# Side-chain swaps in a nanobody against a Rhodoferax protein

The target is a nucleotidyltransferase domain-containing protein from Rhodoferax.

Target sequence: MKYGLPDHTVNQICAVLAQYPQVERAVLYGSRAKGNFKPGSDIDLTLHGLDLTQKLCNSIAEALDDLLLPYSIDLSVFAKLHHPELEAHIQRVGMVFFERDGRDL

Starting nanobody, with sequential rather than antibody-style numbering: QVQLVESGGGLVQAGGSLRLSCAASGFTYRPLYSAWYRQAPGKEREWVAAIGYYNGAAKYADSVKGRFTISRDNAKNTVYLQMNSLKPEDTAVYYCYVDSLLHYWGQGTQVTVSA

Structure prediction before any mutation:
């Protein structure tokens, strides 16, 4: 169990994200990051990556929907977020949900 | 505790060069990419250049391609912007930016290019 989600659910979401090299990190926020979630709470993710676009984010959201999980996944491109209140929330409680393995430096 | 400290700004004549530096510290999560932005008086902040932490790939705004070079020294945890062939329209406050968990911004360094 991570974030109140079954391990297989986390693994399925991460497997989809891993198929898109432009996604370098996904940050979890909202009630599941804060720890006051309900069983049916949304999965709130914001995606980080230099080459990430809104069009690609929409394609990723469709791929996640195709998993037919019993959760709503709220997906955004962090570079395009301009919500000071949301950014403050992420600063307080944000957690790394997915991180692409780094290359050797 | 994240700190971004810009330096290297100043006054320079058109055609001249400056090198900006941004020393970074205090990150809990490894940085993903660094960038430089600039803001001229009365204009919106605009992206100038970016460099990826993992692959080192650099990208540039069309207005600076061929004149500016972004680079990173991992040992010093410092990002540079080499600005050559400067023009009056490059006059702006230049901000260092790092993407990690959040948007992290430096305080900015003034670059003024006189005709």

All structures and binding changes here are a model's predictions, not measurements.

## 1. L32Y and K59F

Together, L32Y in CDR1 and K59F in CDR2 are computed to be strongly unfavorable. In the starting design, L32 packs against target E24, R25 and H48, and K59 forms a salt bridge with target D51. The candidate adds bulk, loses that positive charge and cannot be placed reliably. Either swap could be responsible.

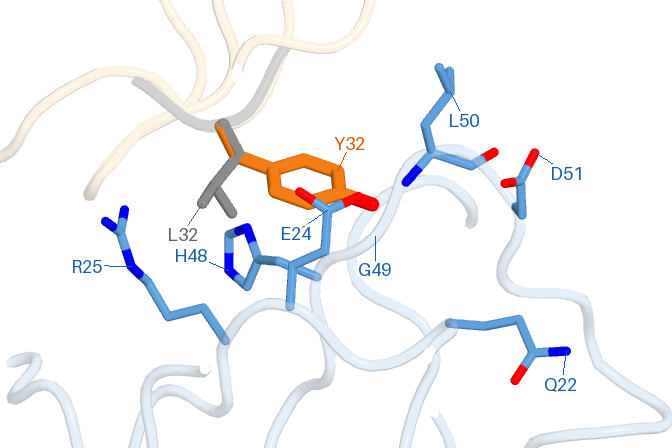
L32Y laid onto the earlier pose near target E24, R25 and H48, with the old side chain gray, the new one orange and target residues blue. Dashes in these pictures mark polar contacts in a single prediction; some don't hold up in repeat predictions, and the text doesn't count them.

## 2. L32F

Alone, L32F is also computed to be strongly unfavorable. The binding position again becomes uncertain, suggesting that the space beside target E24, R25 and H48 suits leucine better than a rigid aromatic ring.

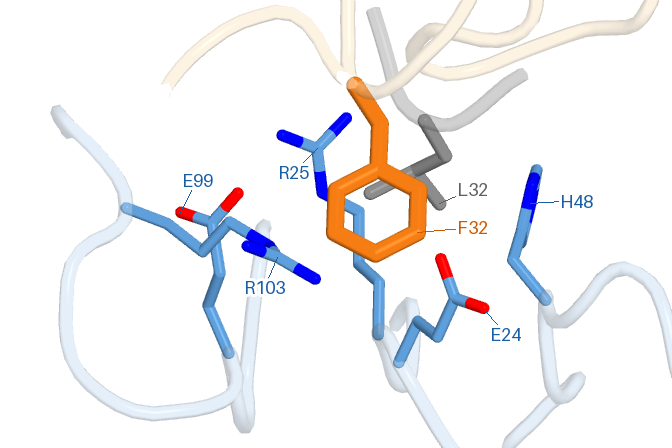
L32F with target E24, R25 and H48.

## 3. N55Y

The CDR2 swap N55Y is computed to be unfavorable. N55 has no consistent target partner, and the tyrosine candidate has no dependable pose, so contacts do not explain the decline.

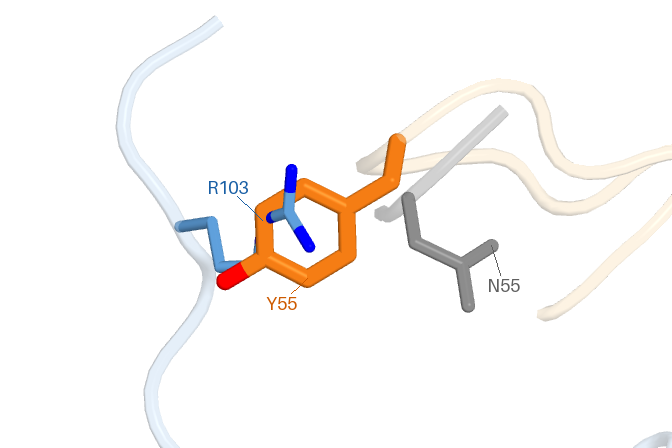
N55Y laid onto the earlier pose near target R103.

## 4. A50L and L101G

Combining A50L in CDR2 with L101G in CDR3 is computed to be highly unfavorable. The nanobody's A50 rests on the target's L50, while L101 covers target V27 and I90. The candidate settles into no clear arrangement. Crowding at the first site or lost hydrophobic packing at the second could explain this.

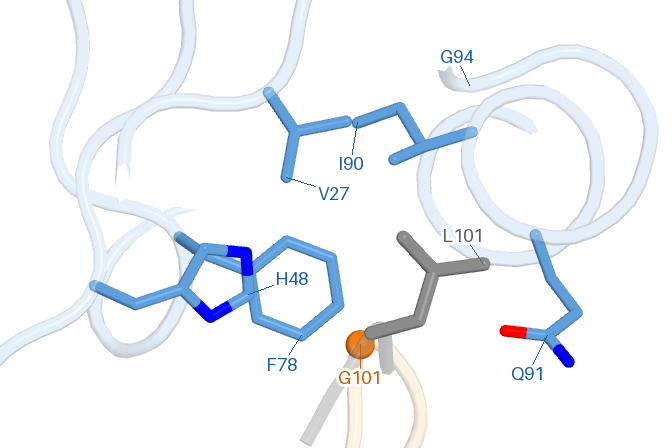
L101G with target V27, F78 and I90.

## 5. A57R

A57R, in CDR2, is computed to be strongly favorable and becomes the current lead. Alanine only grazes target L50, whereas arginine reaches target D51 and forms a salt bridge. Pairing a long, positive side chain with this acidic loop residue plausibly explains the gain.

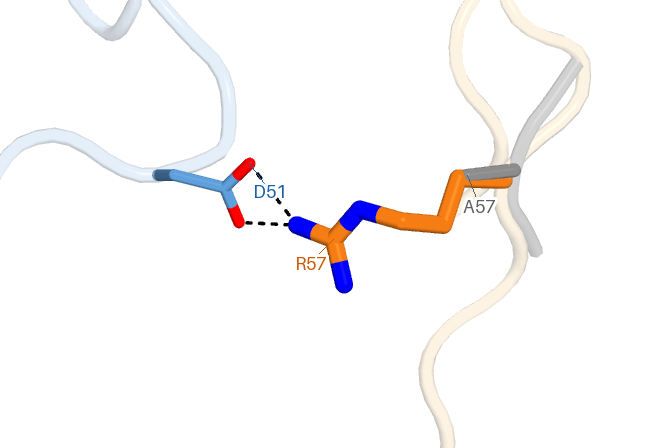
A57R with target D51.

## 6. A50V and Y54L

The CDR2 pair A50V and Y54L is computed to be strongly unfavorable. Valine keeps alanine's contact with target L50, but leucine merely brushes target R100, D101 and G102, where tyrosine packed on G102. Nanobody R30, Y33 and K59 also lose contacts, although L101 gains target G94. The disturbance is broad and cannot be assigned to either swap.

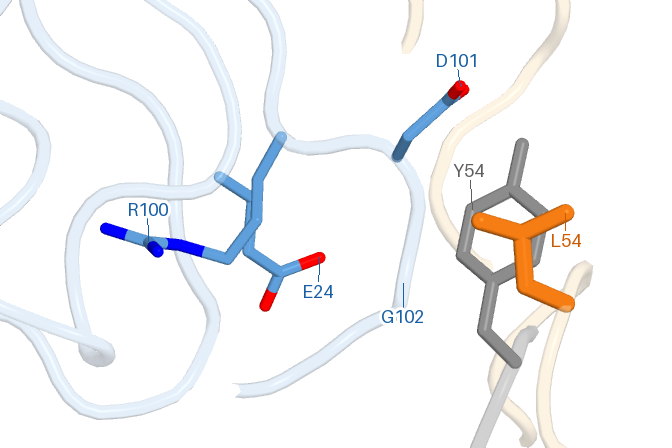
Y54L with target R100, D101 and G102.

## 7. L102Y

In CDR3, L102Y is computed to be very unfavorable. Leucine nestles among target F78, E87, I90 and Q91. Tyrosine keeps only the polar E87 and Q91, and contacts made by nanobody R30, Y33 and Y54 fall away. The ring probably cannot reach the hydrophobic part of this helical site as leucine does.

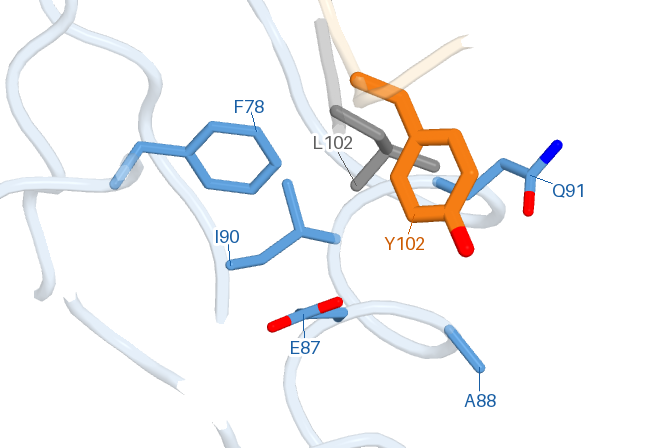
L102Y with target F78, E87, I90 and Q91.

## 8. S100T

S100T adds just a methyl group in CDR3, yet is computed to be strongly unfavorable. Backbone hydrogen bonds to target R25 and H48 survive. However, nanobody A50, Y54 and L102 lose target L50, G102 and F78, respectively, while H103 gains target E87. Threonine's branch may shift how the nanobody sits.

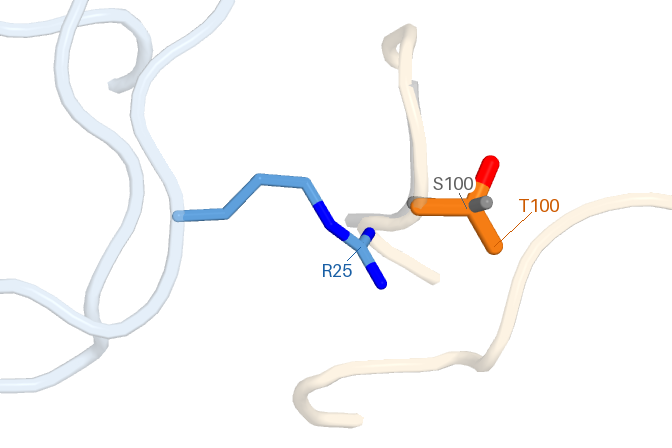
S100T with target R25.

## 9. L102R

The effect of L102R is computed to be highly unfavorable. Arginine hydrogen-bonds to and packs against target Q91, but gives up F78, E87 and I90, and nanobody L101 loses I90 too. Nanobody D99 and H103 pick up target F78 and E87, apparently without making up for the leucine's hydrophobic fit.

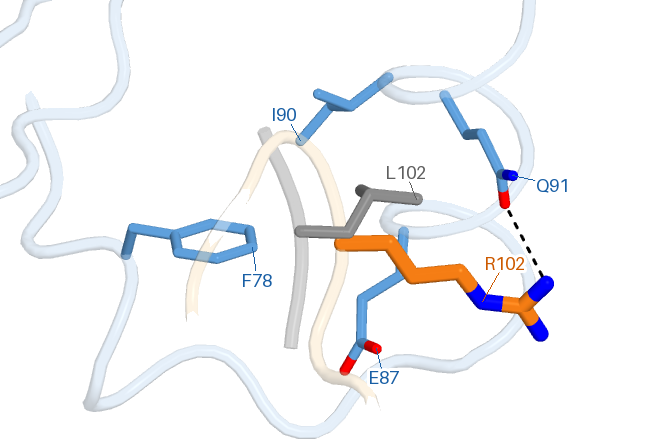
L102R with target F78, E87, I90 and Q91.

## 10. Y54N and N55I

Made together, Y54N and N55I are computed to be strongly unfavorable. Tyrosine's packing on target G102 gives way to glancing contact with G102 and D104, while position 55 trades a faint touch on target L105 for one on D104. Losing the ring may matter, as in candidate 6, but neither candidate isolates it.

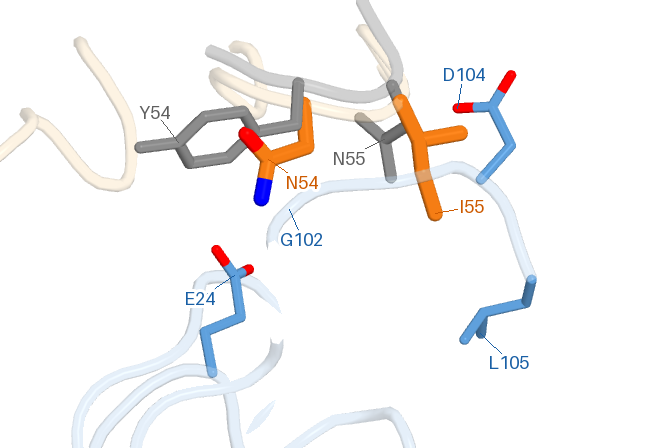
Y54N and N55I with target G102, D104 and L105.

## 11. G52E

G52E, in CDR2, is computed to be unfavorable. Glutamate packs on target L50, which glycine scarcely reaches, but puts a negative charge close to target E24 and D51. Repulsion likely outweighs the added packing. Nanobody Y33 also loses target G49.

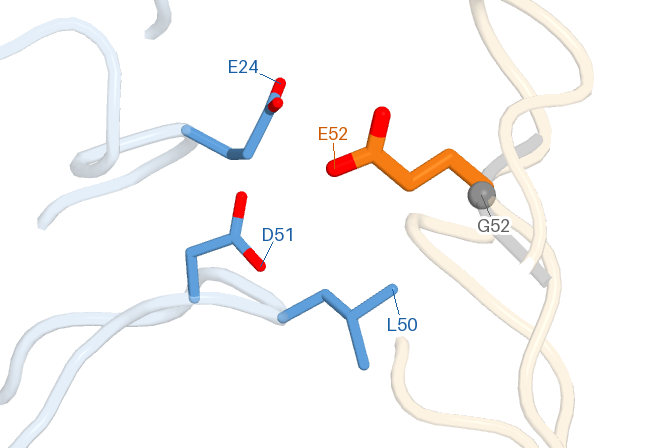
G52E with target E24, L50 and D51.

## 12. Y29Q and L32V

The CDR1 swaps Y29Q and L32V are computed to be roughly neutral together, so the current lead stays. Valine retains target E24, R25 and H48. Glutamine only skims target R25 and V96, where tyrosine packed on V96, and nanobody R30 loses a hydrogen bond to the backbone of target R100. Both swaps seem tolerated, though their effects could be cancelling.

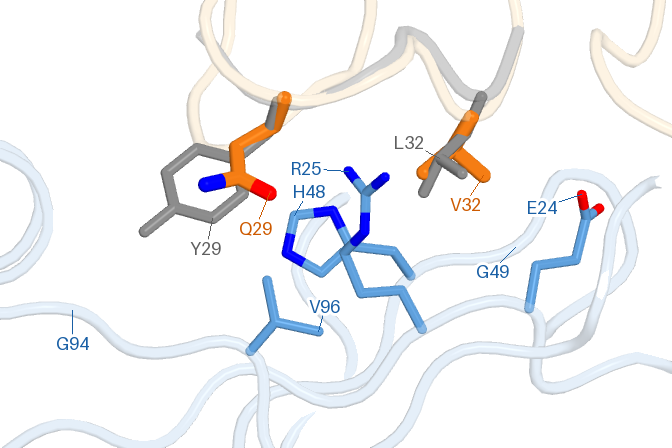
L32V and Y29Q with target E24, R25, H48 and V96.

## 13. L32M

L32M is computed to be unfavorable. Methionine keeps target E24 and R25 but not H48. That lost contact need not be the cause: a long, flexible chain may simply fit this site less well than a compact, branched one.

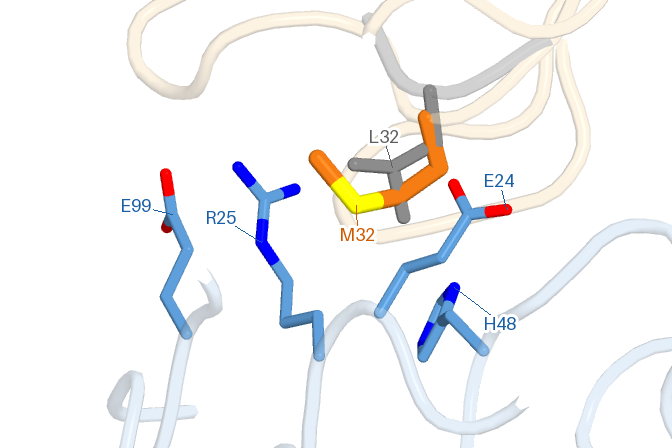
L32M with target E24, R25 and H48.

## 14. Y33M

The CDR1 swap Y33M is computed to be very unfavorable. Tyrosine lies against target G49 and L50, and with methionine no reliable complex emerges. A broad, flat ring may be what supports the nanobody on this loop.

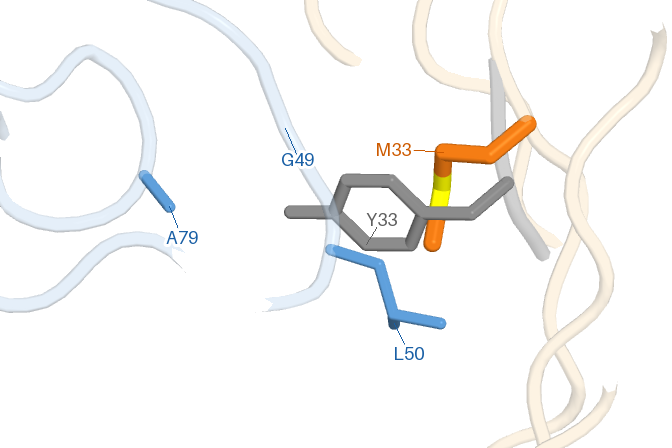
Y33M with target G49 and L50.

## 15. G52Q

G52Q is computed to be favorable, making this candidate the current lead. Where glycine offered only a slight touch on target L50, glutamine hydrogen-bonds to target E24, although nanobody Y54 loses target G102. Compare candidate 11: glutamine is about glutamate's size, but its neutral amide can donate a hydrogen bond, which likely suits these acidic surroundings.

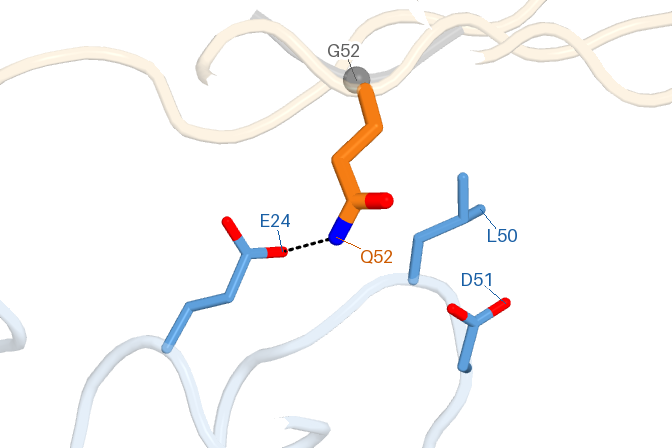
G52Q with target E24, L50 and D51.

## 16. R57A

The reversal R57A is computed to be about neutral, and the current lead keeps its arginine. The salt bridge to target D51 disappears, while nanobody Q52 gains packing on target L50 and Y54 on target E24. These contacts may compensate, so the large benefit in candidate 5 seems to depend on context and may shrink once Q52 is present.

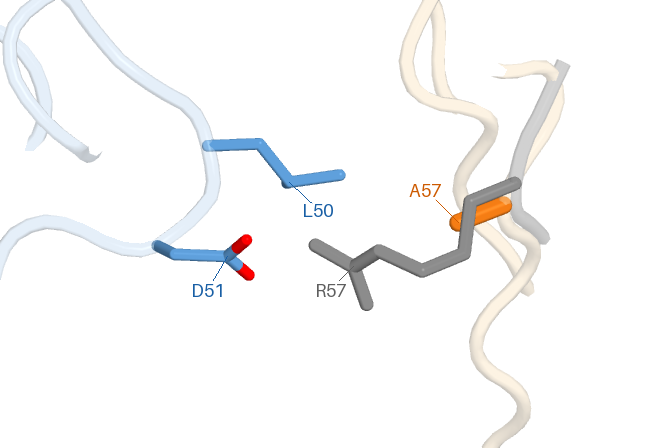
R57A with target L50 and D51.

## 17. H103Y

In CDR3, H103Y is computed to be unfavorable. Histidine hydrogen-bonds to the backbone of target F78 and L81 and packs on F78 and A79. Tyrosine keeps the L81 bond and F78 packing, but trades the rest for packing and a hydrogen bond with target E87. Nanobody L101 also gains a backbone bond to target H48. Despite these additions, the smaller ring appears to fit better.

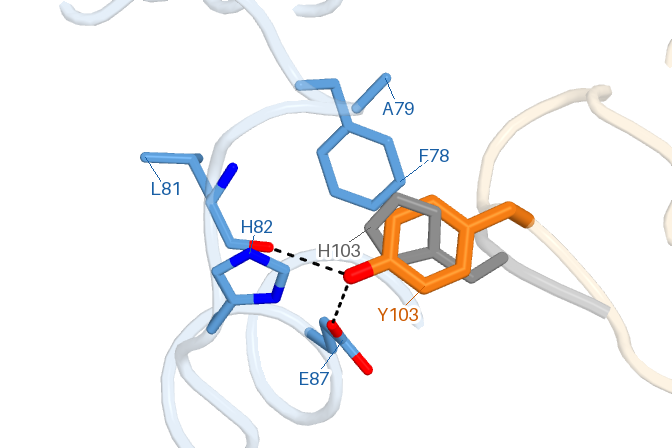
H103Y with target F78, A79, L81 and E87.

## 18. L102K

L102K is computed to be strongly unfavorable. Leucine's fit among target F78, E87, I90 and Q91 gives way to an unresolved pose. As with tyrosine and arginine, a longer side chain with a polar tip seems ill suited here, even with acidic E87 nearby.

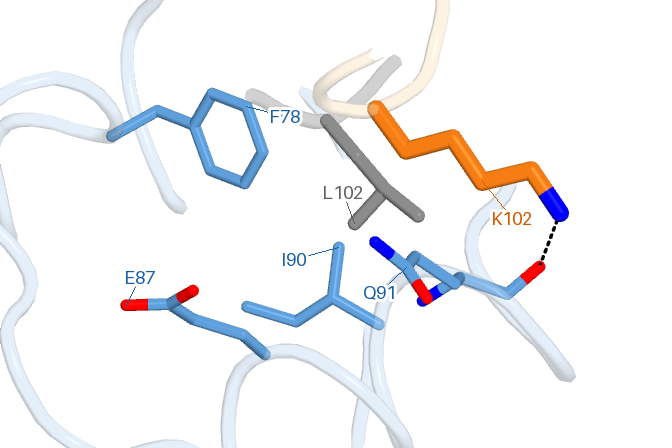
L102K with target F78, E87, I90 and Q91.

## 19. L32I and L101F

Jointly, L32I and L101F are computed to be favorable, and the candidate becomes the current lead. Phenylalanine keeps target V27 and I90 and extends to G94. Isoleucine holds target E24 and R25 but loses H48, as methionine did, so that contact appears dispensable. Nanobody Y54 and D99 gain packing on target E24 and F78, respectively. Fuller hydrophobic coverage is a plausible reason, but neither swap is tested alone.

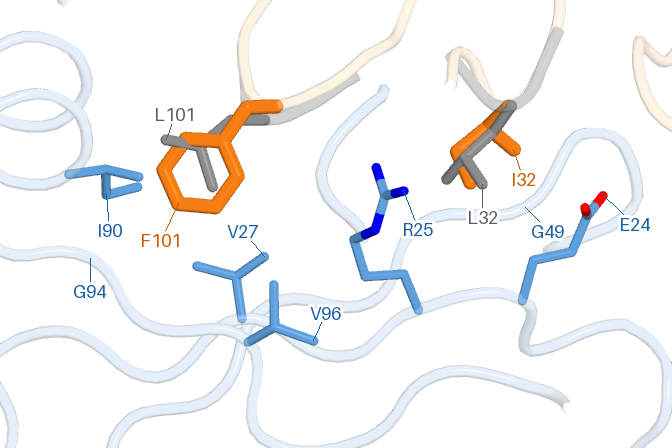
L101F and L32I with target E24, R25, V27, I90 and G94.

## What this target wants from a binder

The best design carries L32I, G52Q, A57R and L101F. It is computed to be far more favorable than the start, with a confidently predicted interface.

Final sequence: QVQLVESGGGLVQAGGSLRLSCAASGFTYRPIYSAWYRQAPGKEREWVAAIQYYNGRAKYADSVKGRFTISRDNAKNTVYLQMNSLKPEDTAVYYCYVDSFLHYWGQGTQVTVSA

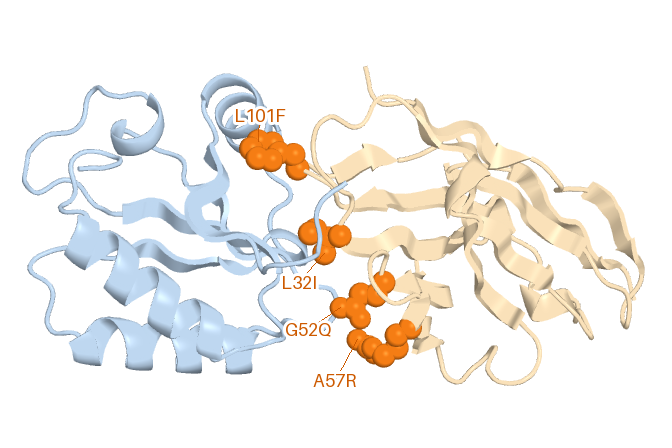
The final complex, with the target pale blue, the nanobody pale orange and the changed side chains as orange spheres.

In CDR3, the predictions favor hydrophobic side chains over target V27, F78 and I90: leucine at 102, and leucine or phenylalanine at 101, the latter tested only alongside L32I. Around them, S100 makes a backbone hydrogen bond to target R25, and H103 bonds to the backbone of target F78 and L81. D99 hydrogen-bonds to target H48 but is never varied.

In CDR1, they favor a compact, branched aliphatic residue at 32, against target E24 and R25, and tyrosine at 33, against target G49 and L50.

In CDR2, they favor partners for the target's acids: neutral glutamine at 52 for E24, and arginine at 57 for D51, though the arginine matters little with Q52 present. Keeping A50, Y54 and K59 is prudent, but that evidence comes only from paired swaps.

The predictions disfavor aromatic rings or methionine at 32, methionine at 33, negative charge at 52, tyrosine at 55 or 103, threonine at 100, and long, polar-tipped side chains at 102.